Researcher: The target is a STAS/SEC14 domain-containing protein from Thalassovita.

Target sequence: MTVSFKILAKEDIVYFRYSGHIRAGETKALLAELTVDPDYHPKLQQLADFTEVISVELDYAKAMQAMRTTLAELKQVDYPPTPIYLAPTDVAMSFAKMICHLWDGLPMPQPIICETTDEALRFLDDPDGTLRQVISSPLLH

Starting nanobody: EVQLVESGGGLVQTGDSLRLSCAASGSNIGLFDMAWFRQAPGKQRELVARVFIDGSTNYADFAKVRFTISRDTAKQTVYLQMSSLRPEDTAVYYCAVVSIFSKYWGQGTQVTVSS

Co-folded model of the target and the binder:
């Protein structure tokens, strides 16, 4: 799977790892799994790690635009904290900016794009270093 | 604010069928994915079934043959049709709005299946 998540319930953080060739269908399946996870709630702090993204498929932008249209029609949302994106490569930065543009004009927090793990961690509450260990791990479980 | 009220629970025997209803108010449920969960005493709440905004459905393995989720947006109601009930289906059943930006729970309805 090119997208995965781990909820750090004690830290109140959800970490997303994107890798390889990103497709909209895998992201849709991940979000469907996330939203029914007992530990998930909309106010989780979010870190989206784009470090290992190689490419984004053409149909991804269309699927995200459809999601944007649906979200613009919702009037009852629990606004999340400002999402943090980790984008240390040129490809990751391009992907992060595309996602930010998708959110532009919605009543949602604009994500913060960071180029290093240390920069990203300054925005998140990780006093025991659990998230840092997860970011460094090649496998999420 | 979305309010969810479950009904239709009760005491039934093994092999019986039961239909749970979830009446929603406060927002159009057609804008959300909706789900049924259950929680047996001393266990974590677990997904039973969900219906996505596009009308497609997904089921836990224990439910996919015996249970059917459906949604009537005109009546603002979500249903769980349960058949071939077993004692291990005994739990409190919860209706929920489940989306990335909204999560709301009903109060639950008790289903008890005797042998």
């Amino acid at each position: 799977m090119t997208v995965s998540f781990k909820i750090l319930a004690k830290e109140d953080i959800v970490y997303f790892r994107y890798s390889g060739h990103i497709r909209a269908g895998e992201t849709k399946a991940l979000l469907a799994e996330l939203t029914v996870d007992p530990d998930y709630h909309p106010k989780l702090q979010q870190l989206a790690d784009f470090t290992e993204v190689i490419s984004v498929e053409l149909d991804y932008a269309k699927a995200m635009q459809a999601m944007r249209t649906t979200l613009a029609e919702l009037k009852q949302v629990d606004y999340p904290p400002t999402p943090i994106y980790l984008a240390p490569t040129d490809v990751a930065m391009s992907f992060a900016k595309m996602i930010c543009h998708l959110w532009d004009g919605l009543p949602m927090p604009q994500p913060i794009i960071c180029e290093t793990t240390d920069e990203a961690l300054r925005f998140l509450d990780d006093p025991d270093g659990t998230l840092r260990q997860v970011i460094s791990s090649p496998l999420l479980h | 604010e979305v309010q969810l009220v479950e009904s239709g629970g009760g005491l039934v025997q093994t092999g019986d069928s039961l239909r749970l209803s979830c009446a929603a108010s406060g927002s159009n449920i057609g804008l959300f994915d909706m789900a049924w969960f259950r929680q047996a005493p001393g266990k974590q709440r677990e997904l039973v079934a969900r219906v996505f905004i596009d009308g497609s459905t997904n089921y836990a393995d224990f439910a996919k043959v015996r249970f059917t989720i459906s949604r009537d947006t005109a009546k603002q109601t979500v249903y769980l049709q349960m058949s071939s009930l077993r004692p291990e289906d005994t739990a409190v059943y919860y209706c929920a709005v489940v989306s990335i930006f909204s999560k709301y729970w009903g109060q639950g309805t008790q289903v008890t299946v005797s042998s």

Modeller: All structures and binding outcomes here are computed predictions, not measurements.

Researcher: What does I53R, in the binder's CDR2, do in the first round?

Modeller: Predicted binding is stronger. Binder I53, numbered sequentially along the chain, has no lasting target contact, whereas the long, positive arginine forms a salt bridge with target E73. That pairing probably explains the gain, and this becomes the current lead.

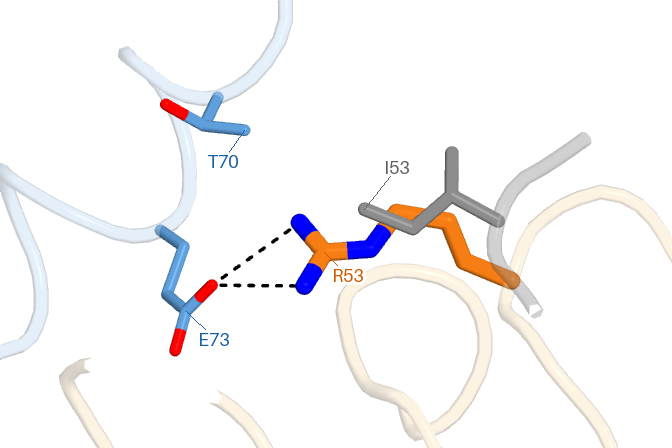
I53R beside target T70 and E73, with the old side chain gray, the new one orange and target residues blue. Throughout, dashed lines are the polar contacts of just the one model drawn; the text follows the consensus of the predictions, so the two can differ.

Researcher: What about R50L with S102W?

Modeller: The pair is predicted to bind far more weakly. In the current lead, binder R50 hydrogen-bonds to the backbone of target A32, and S102, in CDR3, to target E73. Both polar side chains become hydrophobic, but the variant cannot be placed reliably, and neither substitution can be blamed alone.

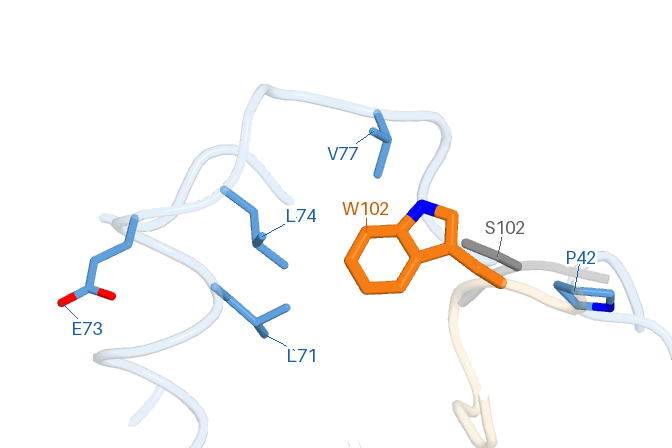
S102W among target P42, L71, E73, L74 and V77.

Researcher: And R53Y, V98T and S99H together?

Modeller: Predicted binding is weaker. Tyrosine gives up the salt bridge to target E73. In CDR3, T98 rests against target T35, where valine made a backbone hydrogen bond while touching target V36. H99 meets target L74, whereas serine only grazed the surface. The lost bridge is a plausible cause, though not isolated here.

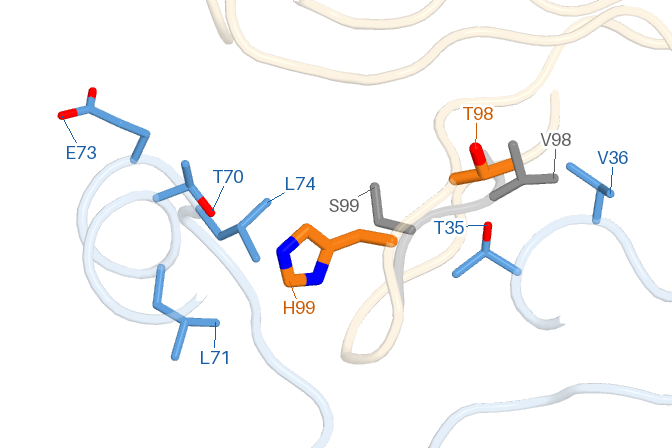
S99H and V98T with target T35, V36, E73 and L74.

Researcher: How do I100T and K103S fare in CDR3?

Modeller: They weaken predicted binding greatly, leaving no dependable pose. Binder I100 lay against target L31 and T35, while K103 hydrogen-bonded to the target backbone at T35, D37 and Y40. Smaller polar side chains may provide neither the hydrophobic cover nor the reach.

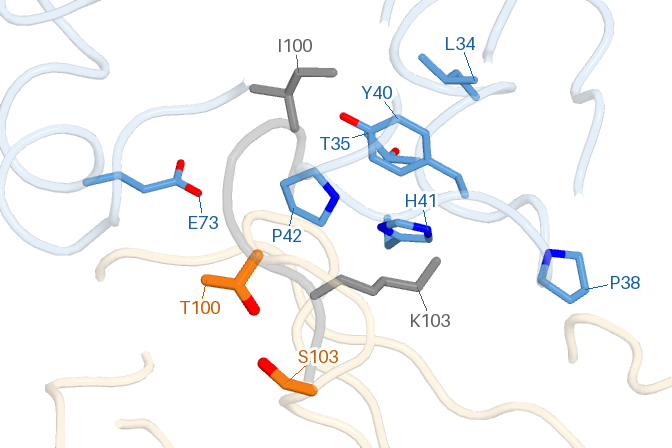
I100T and K103S laid onto the earlier design's pose, near target L34, T35, Y40 and P42.

Researcher: What happens with S102G alone?

Modeller: It is predicted to bind much more weakly, and its placement is uncertain. Serine hydrogen-bonds to target E73 through both side chain and backbone. Glycine removes the hydroxyl and makes the loop more flexible, and either effect could matter.

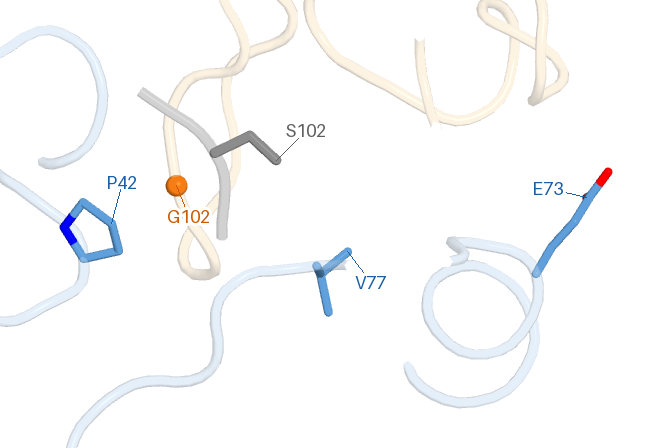
S102G near target P42, E73 and V77.

Researcher: And V98L?

Modeller: Predicted binding is far weaker. Valine sits against target V36 and makes a backbone hydrogen bond to target T35. Leucine is longer and lacks valine's beta branching, so it may fit poorly, but there is no trustworthy pose to show that.

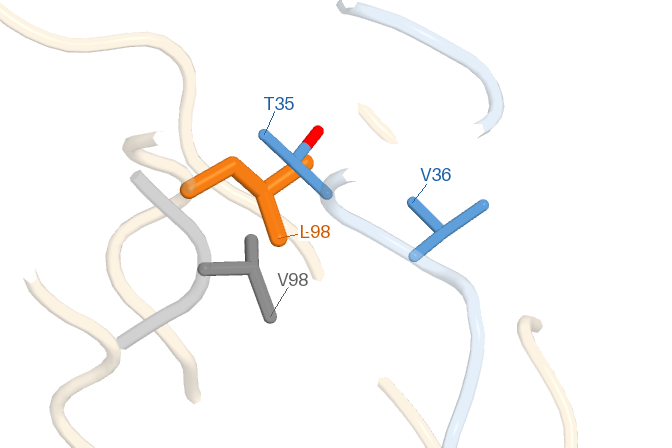
V98L beside target T35 and V36.

Researcher: The next round pairs L31R, in the binder's CDR1, with K103H. What follows?

Modeller: This variant is predicted to bind more weakly, and its pose shifts. Binder residue 31 only brushes the target either way. H103 keeps the hydrogen bond to the backbone of target T35 but loses those to target D37 and Y40. Lysine's flexible, charged tip probably suits those backbone carbonyls better, although the substitutions are not separated.

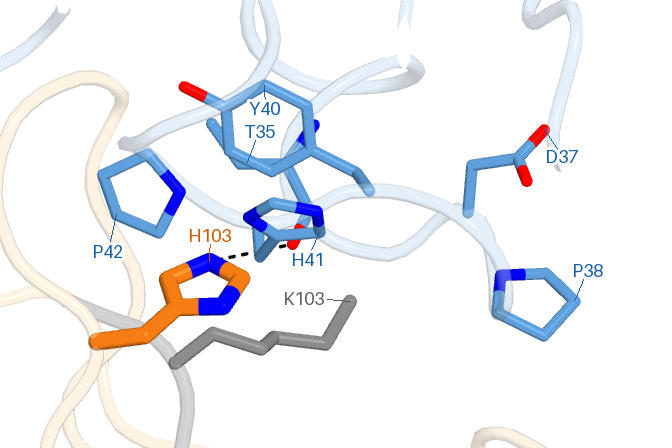
K103H with target T35, D37, Y40 and P42.

Researcher: What does R53P do?

Modeller: Predicted binding weakens. Proline makes no persistent target contact, and the salt bridge to target E73 disappears. Isoleucine and tyrosine also lacked that bridge, which supports a role for arginine's charge. The current lead still carries only I53R.

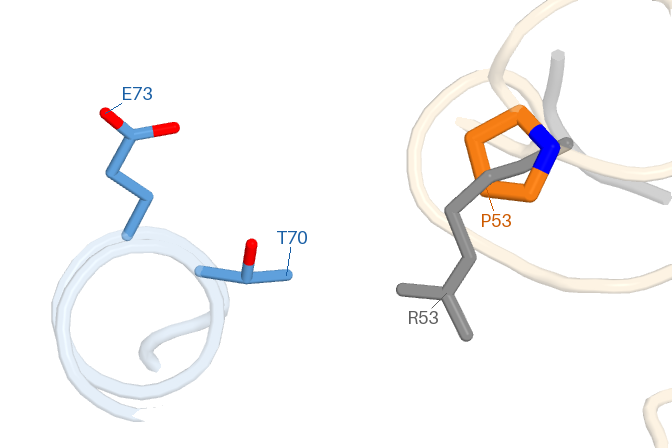
R53P beside target T70 and E73.

Researcher: How about G30D, L31I and I100F?

Modeller: Together they are predicted to bind more tightly, and all three enter the current lead. Binder F100 keeps the backbone hydrogen bond to target Y40, and its ring lies against target L31, L34, Y40 and Q46, where isoleucine met target L31 and T35. It appears to fill this largely hydrophobic patch better. Binder I31 settles against target A72 and E73, which leucine only skimmed, while binder position 30 has no stable contact before or after. Binder S99 also gains a hydrogen bond to target E73, and V98 loses its contacts. No single substitution can take the credit.

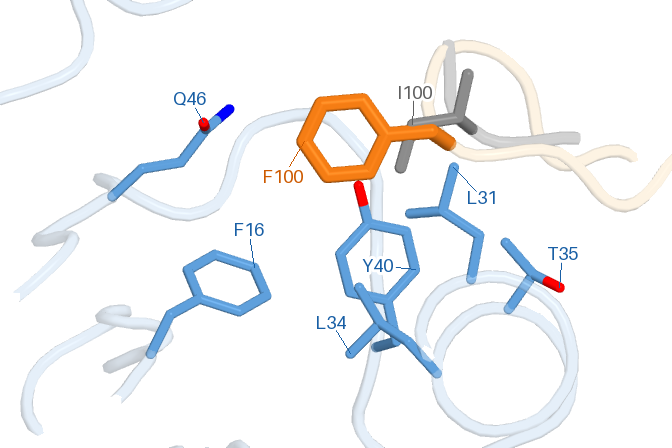
I100F among target F16, L31, L34, T35, Y40 and Q46.

Researcher: And F32Y with S56T?

Modeller: Predicted binding is stronger, so both join the current lead. In CDR1, tyrosine leans on target E73 just as phenylalanine did, and position 56 in CDR2 has no steady contact either way. Binder R53 gains a hydrogen bond to the backbone of target T69, but the substituted residues' own contacts do not explain the result.

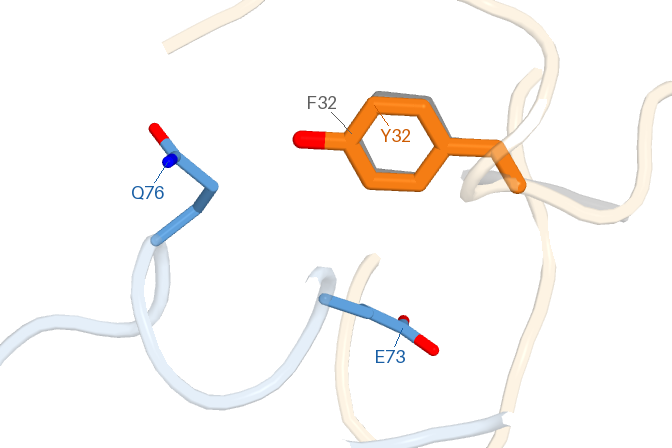
F32Y beside target E73 and Q76.

Researcher: What comes of Y32F with F100S?

Modeller: The design is predicted to bind far more weakly. Binder F32 still touches target E73. S100 retains the backbone hydrogen bond to target Y40 but loses the ring's packing against target F16, L31, L34, Y40 and Q46. Uncovering that patch is the likelier cause, though reverting position 32 may contribute.

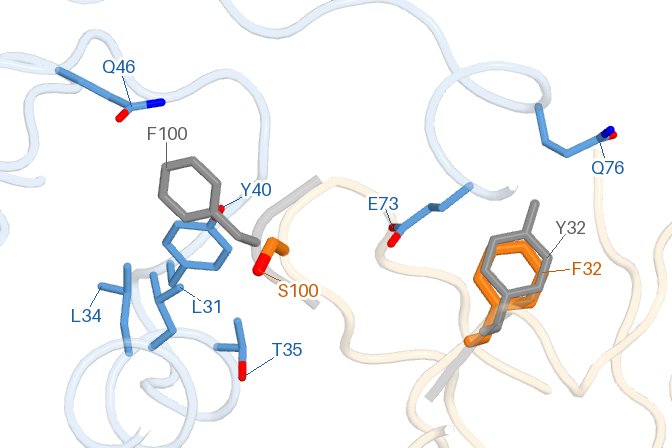
F100S and Y32F with target L31, L34, Y40, Q46 and E73.

Researcher: What about Y32F, R50M and R53T?

Modeller: Predicted binding is much weaker, and the binder changes position. M50 lies against target K28, A29 and A32 without arginine's hydrogen bonds to target A32 and T35. T53 loses the links to target T69 and E73, and binder residue 32 moves from target E73 to T70 and L74. A new salt bridge between binder D33 and target K28 apparently does not compensate.

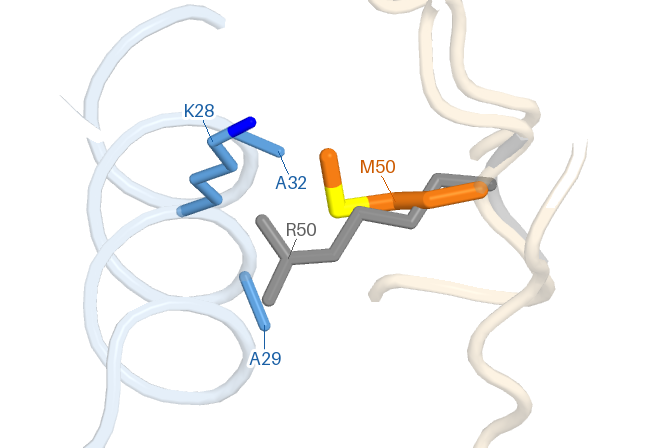
R50M near target K28, A29 and A32, with the old binder laid onto the new pose.

Researcher: And a round with R53S, F100V and S102I?

Modeller: That combination is predicted to bind far more weakly, with an altered pose. S53 loses the salt bridge to target E73, and I102 loses serine's hydrogen bond to the same residue. V100 touches target L31 and T35 but no longer reaches target F16, L34 or Q46. Both the polar and hydrophobic losses may count.

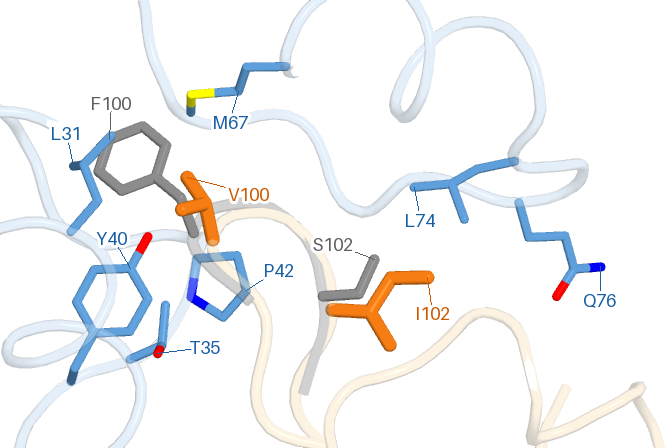
F100V and S102I with target L31, T35, Y40, P42, L74 and Q76.

Researcher: How do F100L, F101G and S102H turn out?

Modeller: Predicted binding weakens sharply as the binder shifts. L100 leaves the phenylalanine's patch for target T35 and L71. Binder F101 had rested against target E73, L74 and W103; glycine has no side chain to do so, and makes a backbone hydrogen bond to target Y40 instead. H102 trades the bond to target E73 for contacts with target L74 and K75. The adjacent rings may help seat CDR3.

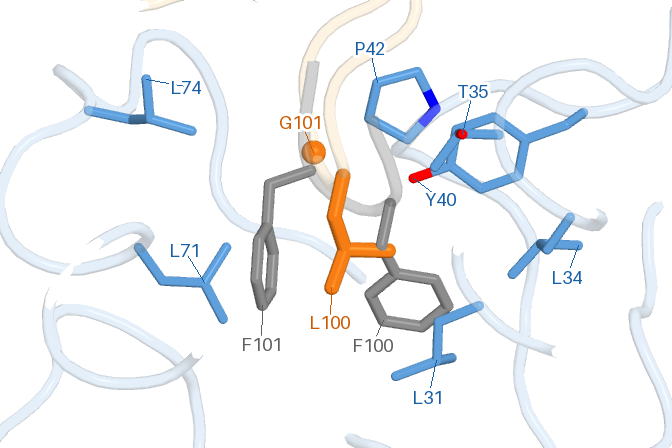
F100L and F101G among target L31, L34, T35, Y40, L71 and L74.

Researcher: And R50L with F101L?

Modeller: These are predicted to bind much more weakly, with no reliable placement. Leucine cannot reproduce the side-chain hydrogen bonds of binder R50 to target A32 and T35, and it offers less surface than F101 to target L74 and W103. Both variants containing R50L fare badly, but each carries another substitution.

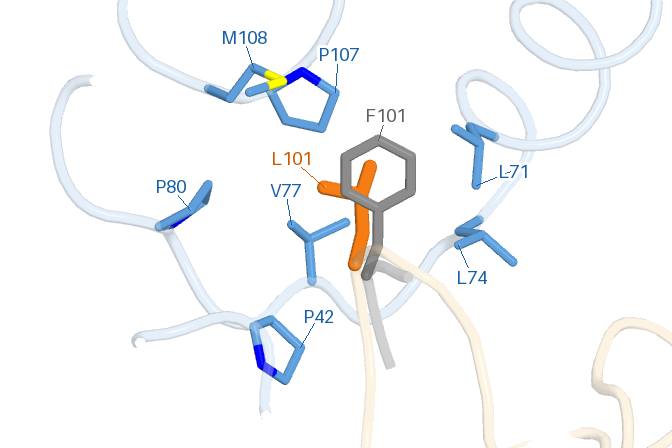
F101L near target L71, L74, V77, P80 and M108.

Researcher: Which design is best overall?

Modeller: The one carrying G30D, L31I, F32Y, I53R, S56T and I100F. It is predicted to bind far more tightly than the start, with moderate confidence in the modelled interface.

Final sequence: EVQLVESGGGLVQTGDSLRLSCAASGSNIDIYDMAWFRQAPGKQRELVARVFRDGTTNYADFAKVRFTISRDTAKQTVYLQMSSLRPEDTAVYYCAVVSFFSKYWGQGTQVTVSS

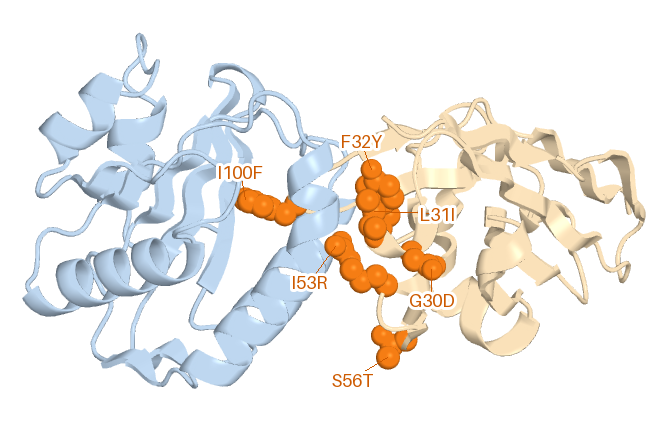
The whole final complex, with the target pale blue, the binder pale orange and side chains that differ from the start as orange spheres.

Researcher: What does this target want from a binder?

Modeller: The predictions favor aromatic packing flanked by polar contacts. In CDR3, that means F100 against target F16, L31, L34, Y40 and Q46, and F101 against target L74 and W103. Target E73 takes a salt bridge from binder R53, hydrogen bonds from S99 and S102, and packing from I31 and Y32. Long, positive side chains at binder R50 and K103 reach the target backbone, while framework F37 and L47 cover target V36.

Single substitutions give the clearest predicted preferences: arginine at binder position 53, serine over glycine at 102, and valine over leucine at 98. Combined substitutions argue, less directly, against shrinking the rings at 100 and 101, putting bulk at 102, or replacing R50 or K103 with shorter side chains.